The starting design was a helical minibinder of 68 residues, and it sat in no well-defined position on its target, L-fuculose phosphate aldolase from Methanomicrobiales. The structures and binding effects described here, however plausible, were computed rather than measured.

Target sequence: MNHAAEFQRIGKRLREEGLVSANFGNMSVRKGDGLLITRNGAFLDSPGELVYVAMAGAIPQEASSECKLHREVYRITPHHAVVHAHPPHAVATSLHRDRIVPVDSEGVMFCPSVPVVTGLPGSMEMAENVASALKDHKVVIVRGHGTVCGAGSLEEGYVLTSIVEHSCRVLLLSRGGCD

Starting design: SLSINSRMLVDALKRFRARGGAVNRETLRIAAKLAAEDGVPFTEADLEEVRQAYLAEEGLPDNDDDLQ

Modelled complex:
């Protein structure tokens, strides 16, 4: 399996759909007794060299600054991939709700309840809140920050992130139209 | 003559493509996996029917690895 090509392909899709921009967002997959994660400061559509991180011990400085979050998800859930993105409609919707309940066909079908959690970026509190939510949900939104998806593959993480962003856009548009 | 569940899946793929989503065989398998987790399982024969209907309705060639 060629991880570098997969990361670049999925990162490009995320950027092209506006789910990430610049050097924001990060992705990882399980690898051996640890995980492979995007570098700190990486542009996801050209992620370059990936960083191996063991499940215990120090996190290398070159790993994403949000690596604690990814590692905690793998520690307490069965997910094999994590996608963290900044979809603007999901972020906007999270400002005023504790849970997202989609009204569009795909959201209802594939991701019918999306919890919203809090925590400072990079903190262990955020990592624990996200990982706990991903025990029972596929996607969680960190209020005002972004989405975190736990999945079986990076492709699945991308699909779910795209679905949730679209569901949030529909919610915002329907509210604006239905006052 | 697709089943109601297979018809819904074809329409979901068409809408996903229409909004810029990438549709391929892996996308189809992911959608089937997610549906099964919500109690709507698809057999491999069902998924082939979905794939064929999607390609025909979108006017796409039958490439083994690419639905888009």
């Amino acid at each position: 399996m060629n991880h570098a090509a997969e990361f670049q392909r999925i990162g490009k899709r995320l950027r092209e759909e506006g789910l990430v921009s610049a050097n924001f967002g990060n992705m990882s997959v399980r690898k051996g007794d640890g995980l492979l994660i995007t570098r700190n400061g990486a542009f996801l559509d050209s992620p370059g060299e990936l960083v191996y991180v063991a499940m215990a011990g120090a996190i290398p400085q070159e790993a994403s600054s949000e690596c604690k979050l990814h590692r905690e998800v793998y520690r307490i859930t069965p997910h094999h991939a994590v996608v963290h993105a900044h979809p603007p409609h999901a972020v906007a919707t999270s400002l005023h709700r504790d849970r997202i309940v989609p009204v569009d066909s795909e959201g209802v079908m594939f991701c019918p309840s999306v919890p919203v959690v809090t925590g400072l970026p990079g903190s262990m509190e955020m990592a624990e809140n996200v990982a706990s939510a991903l025990k029972d949900h596929k996607v969680v939104i960190v209020r005002g920050h972004g989405t975190v998806c736990g999945a079986g593959s990076l492709e699945e993480g991308y699909v779910l992130t795209s679905i949730v962003e679209h569901s949030c856009r529909v919610l915002l548009l329907s509210r604006g139209g239905c006052d | 003559s697709l089943s109601i569940n297979s018809r819904m899946l074809v329409d979901a793929l068409k809408r996903f493509r229409a909004r810029g989503g990438a549709v391929n065989r892996e996308t189809l398998r992911i959608a089937a996996k997610l549906a099964a987790e919500d109690g709507v399982p698809f057999t491999e024969a069902d998924l082939e029917e979905v794939r064929q209907a999607y390609l025909a309705e979108e006017g796409l060639p039958d490439n083994d690895d690419d639905l888009q």

Each trial altered the best design so far, called the parent.

## Trial 1: position 12

Lysine went in place of Ala12 in the binder's first helix, where no contacts could be assigned. The variant was predicted to be less able to bind and was dropped. Its placement was also uncertain, leaving the loss unexplained.

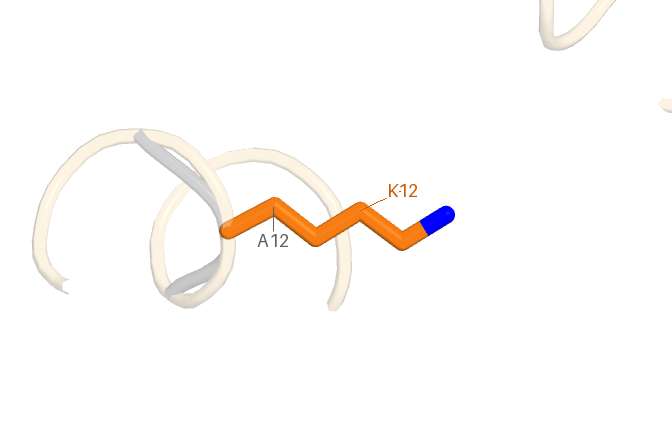
Lysine (orange) in place of Ala12 (gray), with the old binder overlaid on the new pose and no target residue (blue elsewhere) near enough to draw. Each close-up shows one of several predicted models, with close polar atoms joined by dashes; the text follows the consensus of the predictions, so the two can differ.

## Trial 2: positions 22, 30 and 38

The binder received tryptophan in place of loop residue Ala22, and phenylalanine in place of both Ile30 and Asp38 in the second helix. None had known partners. Modelled binding was looser, and the parent stayed. No reliable pose emerged to show why.

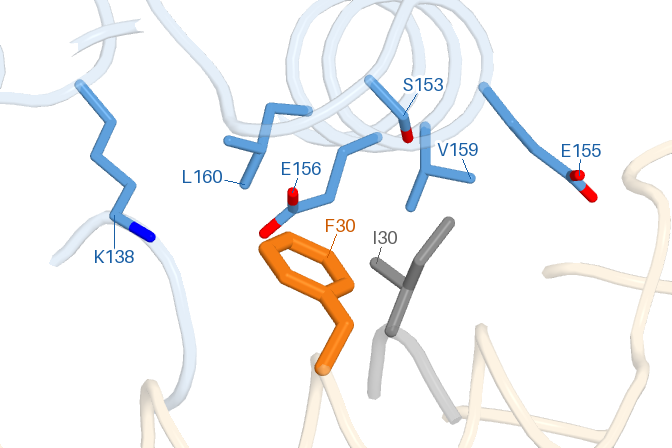
Phenylalanine in place of Ile30, with target Glu155, Glu156 and Val159.

## Trial 3: position 16

Histidine went in place of Phe16, a first-helix residue with no assignable contacts. The prediction placed this variant below the parent, which was retained. The complex remained too uncertain to interpret.

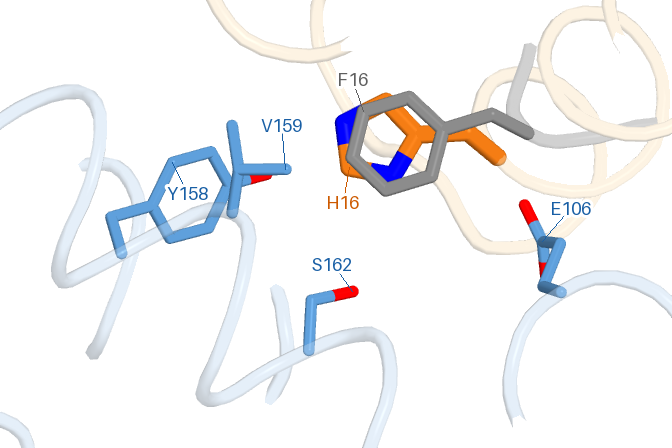
Histidine in place of Phe16, with target Glu106, Tyr158, Val159 and Ser162.

## Trial 4: position 34

Valine went in place of Leu34 in the second helix, again without known partners. The substitution was computed to reduce affinity and was dropped. No dependable contacts appeared, though valine's weaker preference for helices may have mattered.

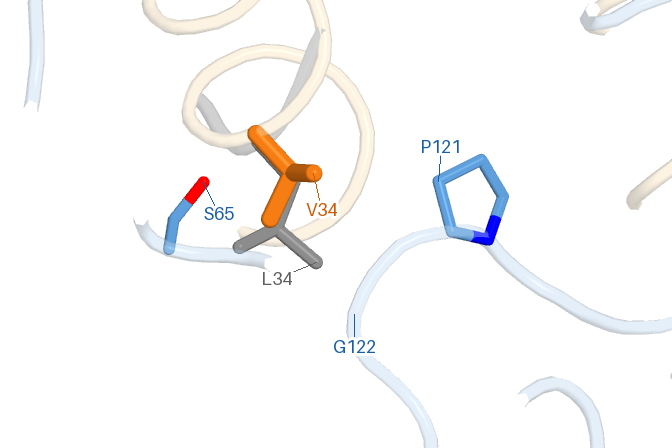
Valine in place of Leu34, the old binder overlaid on the new pose, with target Ser65, Pro121 and Gly122.

## Trial 5: position 16

Threonine went in place of the binder's Phe16, whose contacts were undefined. Modelling suggested looser binding, so phenylalanine stayed. The variant found no settled position, and no structural reason could be given.

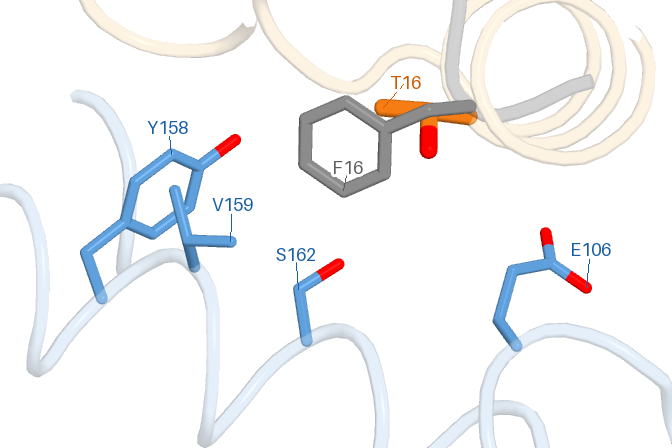
Threonine in place of Phe16, with target Glu106, Tyr158, Val159 and Ser162.

## Trial 6: position 38

Asparagine went in place of Asp38 in the second helix, where no partner had been established. A large affinity gain was predicted, and the variant became the parent.

The binder now took a definite pose. Its Asn38 hydrogen-bonded to the backbone of target Met109 and Phe110 and rested against target Pro112. Asparagine's amide can donate hydrogen bonds to backbone carbonyls, whereas the similarly sized, charged aspartate cannot and is costly to remove from water. That difference probably explained the gain.

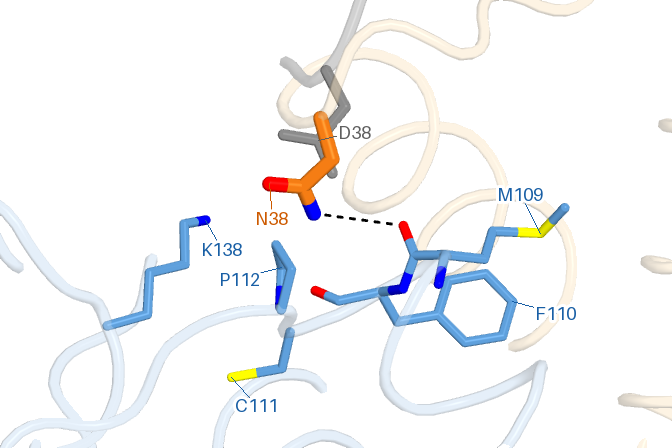
Asparagine in place of Asp38, with target Met109, Phe110 and Pro112.

## Trial 7: position 16

Leucine went in place of Phe16, which lay against target Tyr158. The variant was expected to bind less well and was set aside. Leucine only grazed target Glu106, Tyr158 and Ser162. Since histidine and threonine had also lost, the site seemed to prefer a large, nonpolar ring.

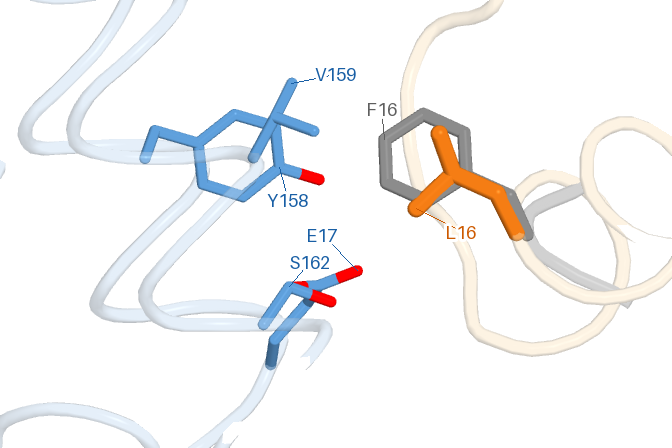
Leucine in place of Phe16, with target Tyr158, Val159 and Ser162.

## Trial 8: positions 19, 35 and 38

The binder took serine in place of Arg19, tryptophan in place of Ala35 and valine in place of Asn38. From the first helix, Arg19 had formed a salt bridge with target Glu106, hydrogen-bonded to target Ser162 and touched target His166. From the second, Ala35 and Asn38 had both engaged target Met109 and Phe110.

Predicted binding was far looser, and the parent stayed. The definite pose disappeared. Lost hydrogen bonds and crowding by tryptophan were both plausible causes, but they could not be separated.

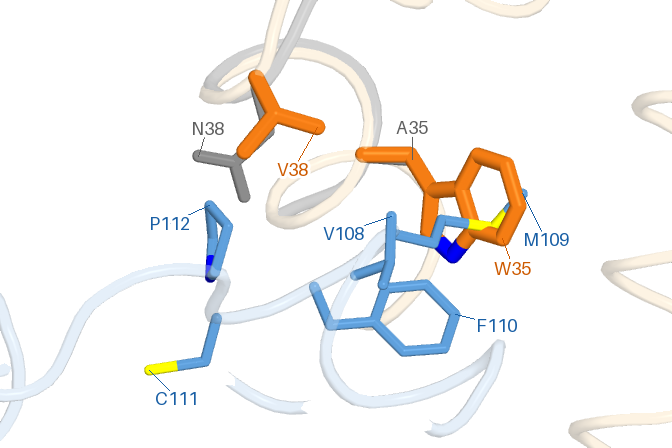
Valine in place of Asn38 and tryptophan in place of Ala35, overlaid on the earlier pose, with target Met109, Phe110 and Pro112.

## Trial 9: position 20

Valine went in place of first-helix Gly20, whose backbone hydrogen-bonded to target Arg13. The prediction placed the variant above the parent, and it was carried forward. Valine leaned on target Glu17 instead, while binder Ala12 lost contact with target Glu106. Added packing, or a less flexible backbone, may have outweighed the lost contacts.

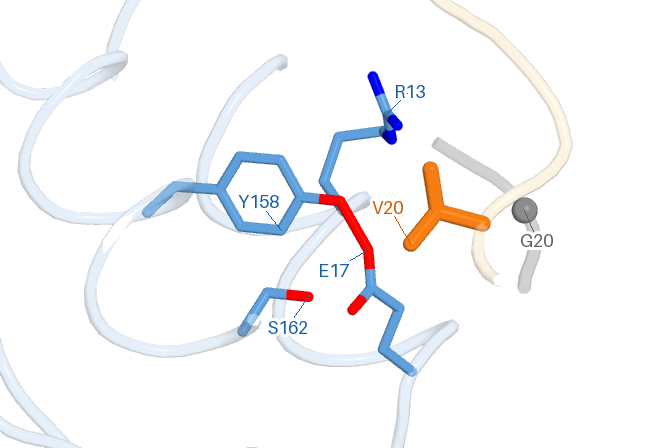
Valine in place of Gly20, with target Arg13 and Glu17.

## Trial 10: positions 8, 31 and 51

Each binder helix took one substitution: arginine in place of Met8, methionine in place of Ala31 and tryptophan in place of Arg51. Met8 had touched target Met109, Ala31 had touched target Phe110, and Arg51 had no lasting target partner.

The combination was computed to enhance affinity and became the parent. Arg8 and Met31 kept those partners, Trp51 made no consistent contact, and binder Ala12 regained target Glu106. Methionine may have filled more space beside the target's Phe110 ring, but no single substitution could be credited.

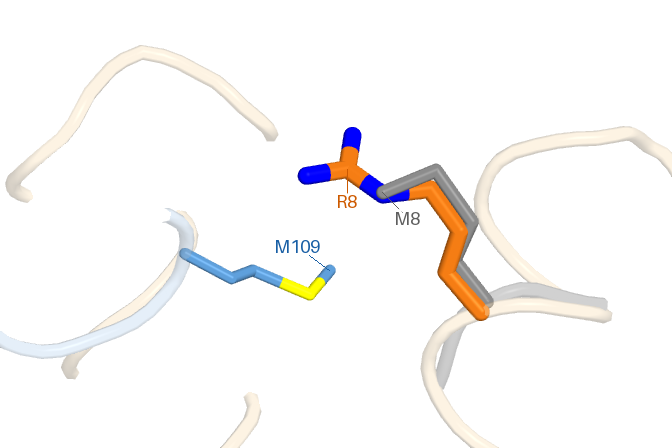
Arginine in place of Met8, with target Met109.

## Trial 11: position 19

Tyrosine went in place of Arg19, which hydrogen-bonded to the backbone and side chain of target Ser162 and lay against target His166. The modelled complex suggested much looser binding, so arginine stayed.

Tyrosine met target Glu17 instead. Binder Asn5 gained contact with target Met109, and binder Arg8 gained hydrogen bonds to target Ser105. These apparently could not make up for arginine's reach, charge and hydrogen-bond donors.

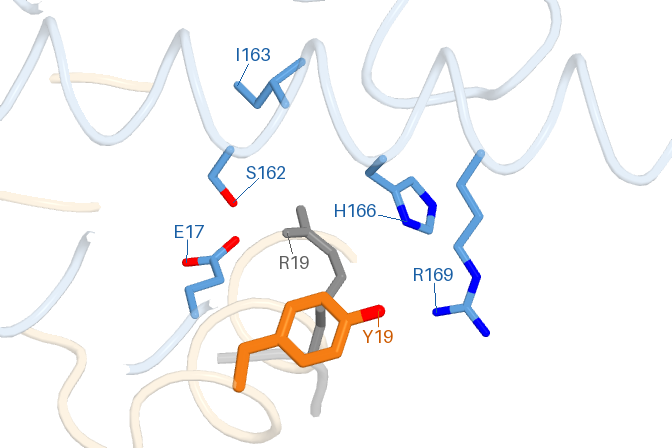
Tyrosine in place of Arg19, with target Glu17, Ser162 and His166.

## Trial 12: position 20

Threonine went in place of Val20, which touched target Glu17. Little change in affinity was predicted, and the parent was kept. Threonine made the same contact, suggesting that the shared branched shape mattered more than polarity.

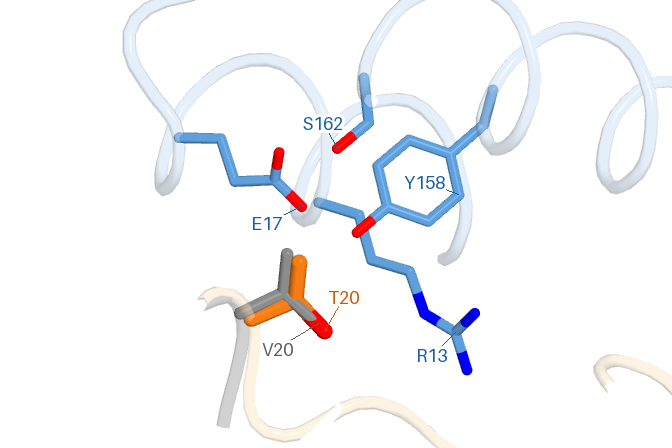
Threonine in place of Val20, with target Arg13 and Glu17.

## Trial 13: position 16

Histidine again went in place of Phe16, which in this parent nestled against target Tyr158, Val159 and Ser162. The variant was predicted to be far less able to bind and was dropped.

Histidine merely brushed target Glu106, Tyr158 and Ser162. Binder Arg19 traded its hydrogen bonds with target Ser162 for a salt bridge with target Glu106, and binder Arg15 gained a hydrogen bond to target Ser105. The smaller, more polar ring probably filled the site poorly, consistent with the other replacements here.

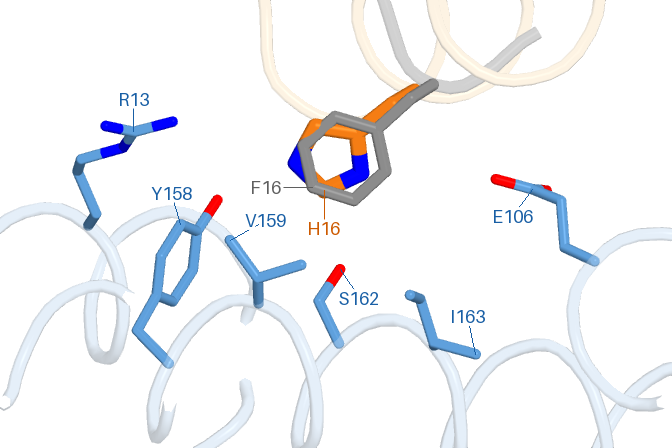
Histidine in place of Phe16, with target Glu106, Tyr158, Val159 and Ser162.

## Trial 14: positions 20, 31 and 37

The binder took lysine in place of Val20, leucine in place of Met31 and alanine in place of second-helix Glu37. Val20 had touched target Glu17, Met31 had touched target Phe110, and Glu37 had formed a salt bridge with target Lys138 while lying near the like-charged target Glu156.

Computed binding was far looser, and the parent stayed. Lysine scarcely met target Glu17, leucine kept target Phe110, and alanine had no regular partner. Binder Arg19 again exchanged its bonds to target Ser162 for target Glu106. The lost packing and Glu37 salt bridge may both have contributed, but neither was isolated.

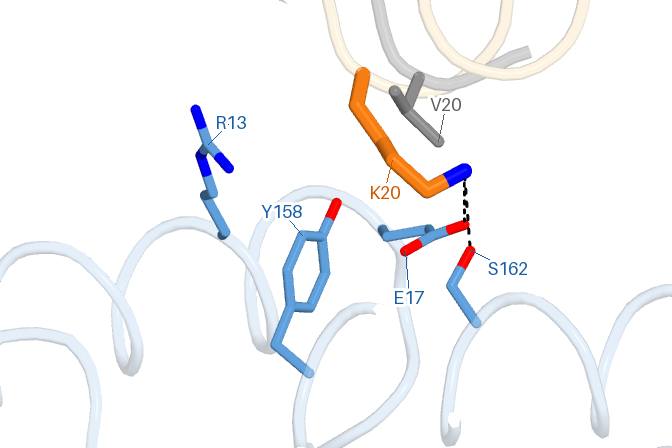
Lysine in place of Val20, with target Arg13 and Glu17.

## Trial 15: position 33

Serine went in place of second-helix Lys33, which packed and formed a salt bridge with target Glu156 but lay close to target Lys138. The prediction placed the variant roughly level with the parent, which was retained. Serine made no persistent contact. Removing an attraction and a repulsion together may have left the balance unchanged.

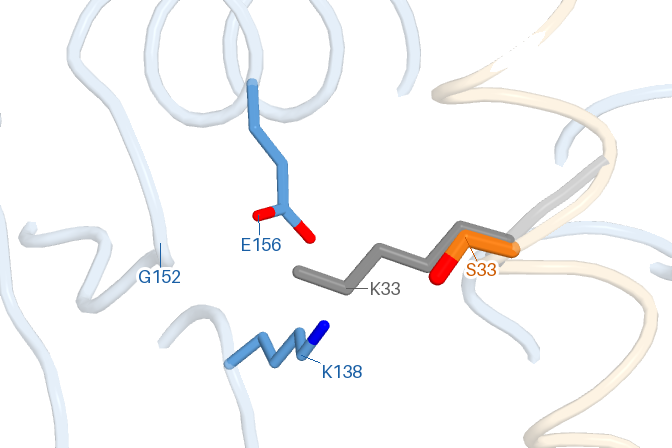
Serine in place of Lys33, with target Lys138, Gly152 and Glu156.

## Trial 16: positions 20, 30 and 35

The binder received arginine in place of Val20, tyrosine in place of Ile30 and methionine in place of Ala35. Val20 had contacted target Glu17; Ile30, target Glu155, Glu156 and Val159; and Ala35, target Met109 and Phe110.

The set was computed to reduce affinity sharply and was discarded. Arginine only skimmed target Glu17, tyrosine met target Glu156, Val159 and Leu160, and methionine kept alanine's partners. Binder Phe16 and Ala22 gained contacts, but binder Leu9 lost target Phe110 and binder Arg19 lost its bonds to target Ser162. The combined bulk may have shifted the helices.

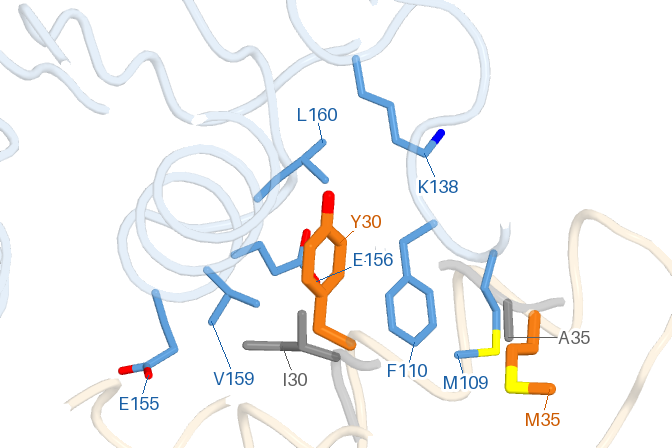
Tyrosine in place of Ile30 and methionine in place of Ala35, with target Met109, Phe110, Glu156 and Val159.

## Trial 17: position 22

Leucine went in place of loop residue Ala22, whose backbone hydrogen-bonded to target Arg13. The modelled complex suggested essentially unchanged binding, and alanine stayed. Leucine rested against the same arginine without the hydrogen bond, perhaps an even exchange.

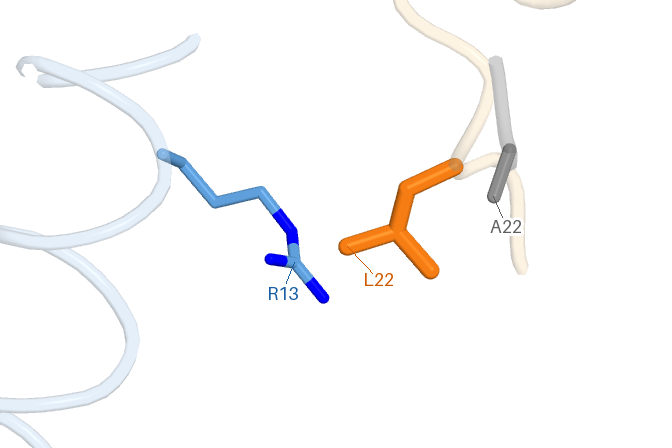
Leucine in place of Ala22, with target Arg13.

## What the target wants

The best design came from trial 10 and differed from the start by Arg8, Val20, Met31, Asn38 and Trp51. It was predicted to bind far better, with a confidently modelled interface.

Final design: SLSINSRRLVDALKRFRARVGAVNRETLRIMAKLAAENGVPFTEADLEEVWQAYLAEEGLPDNDDDLQ

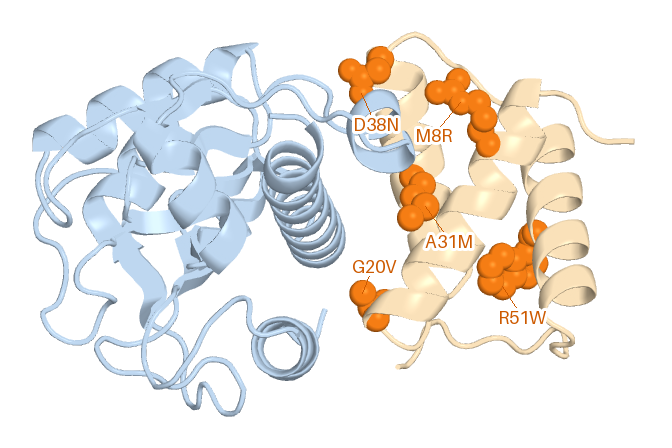
The final complex, with the target pale blue, the binder pale orange and side chains differing from the start as orange spheres.

On the binder's first helix, the predictions favored a large nonpolar ring at 16 against target Tyr158 and Val159, arginine at 19 for target Ser162, and a compact branched residue at 20 beside target Glu17. On the second, they strongly favored a neutral amide at 38 for the backbone of target Met109 and Phe110, and preferred leucine to valine at 34. Ile30, Met31, a small residue at 35 and an acid at 37 belonged to the favored interface but were tested only in combination.

Binder positions 22 and 33 tolerated the substitutions tried. The predictions argued against aspartate at 38, smaller or more polar residues at 16, tyrosine at 19 and, less certainly, enlarging positions 20, 30 and 35 together.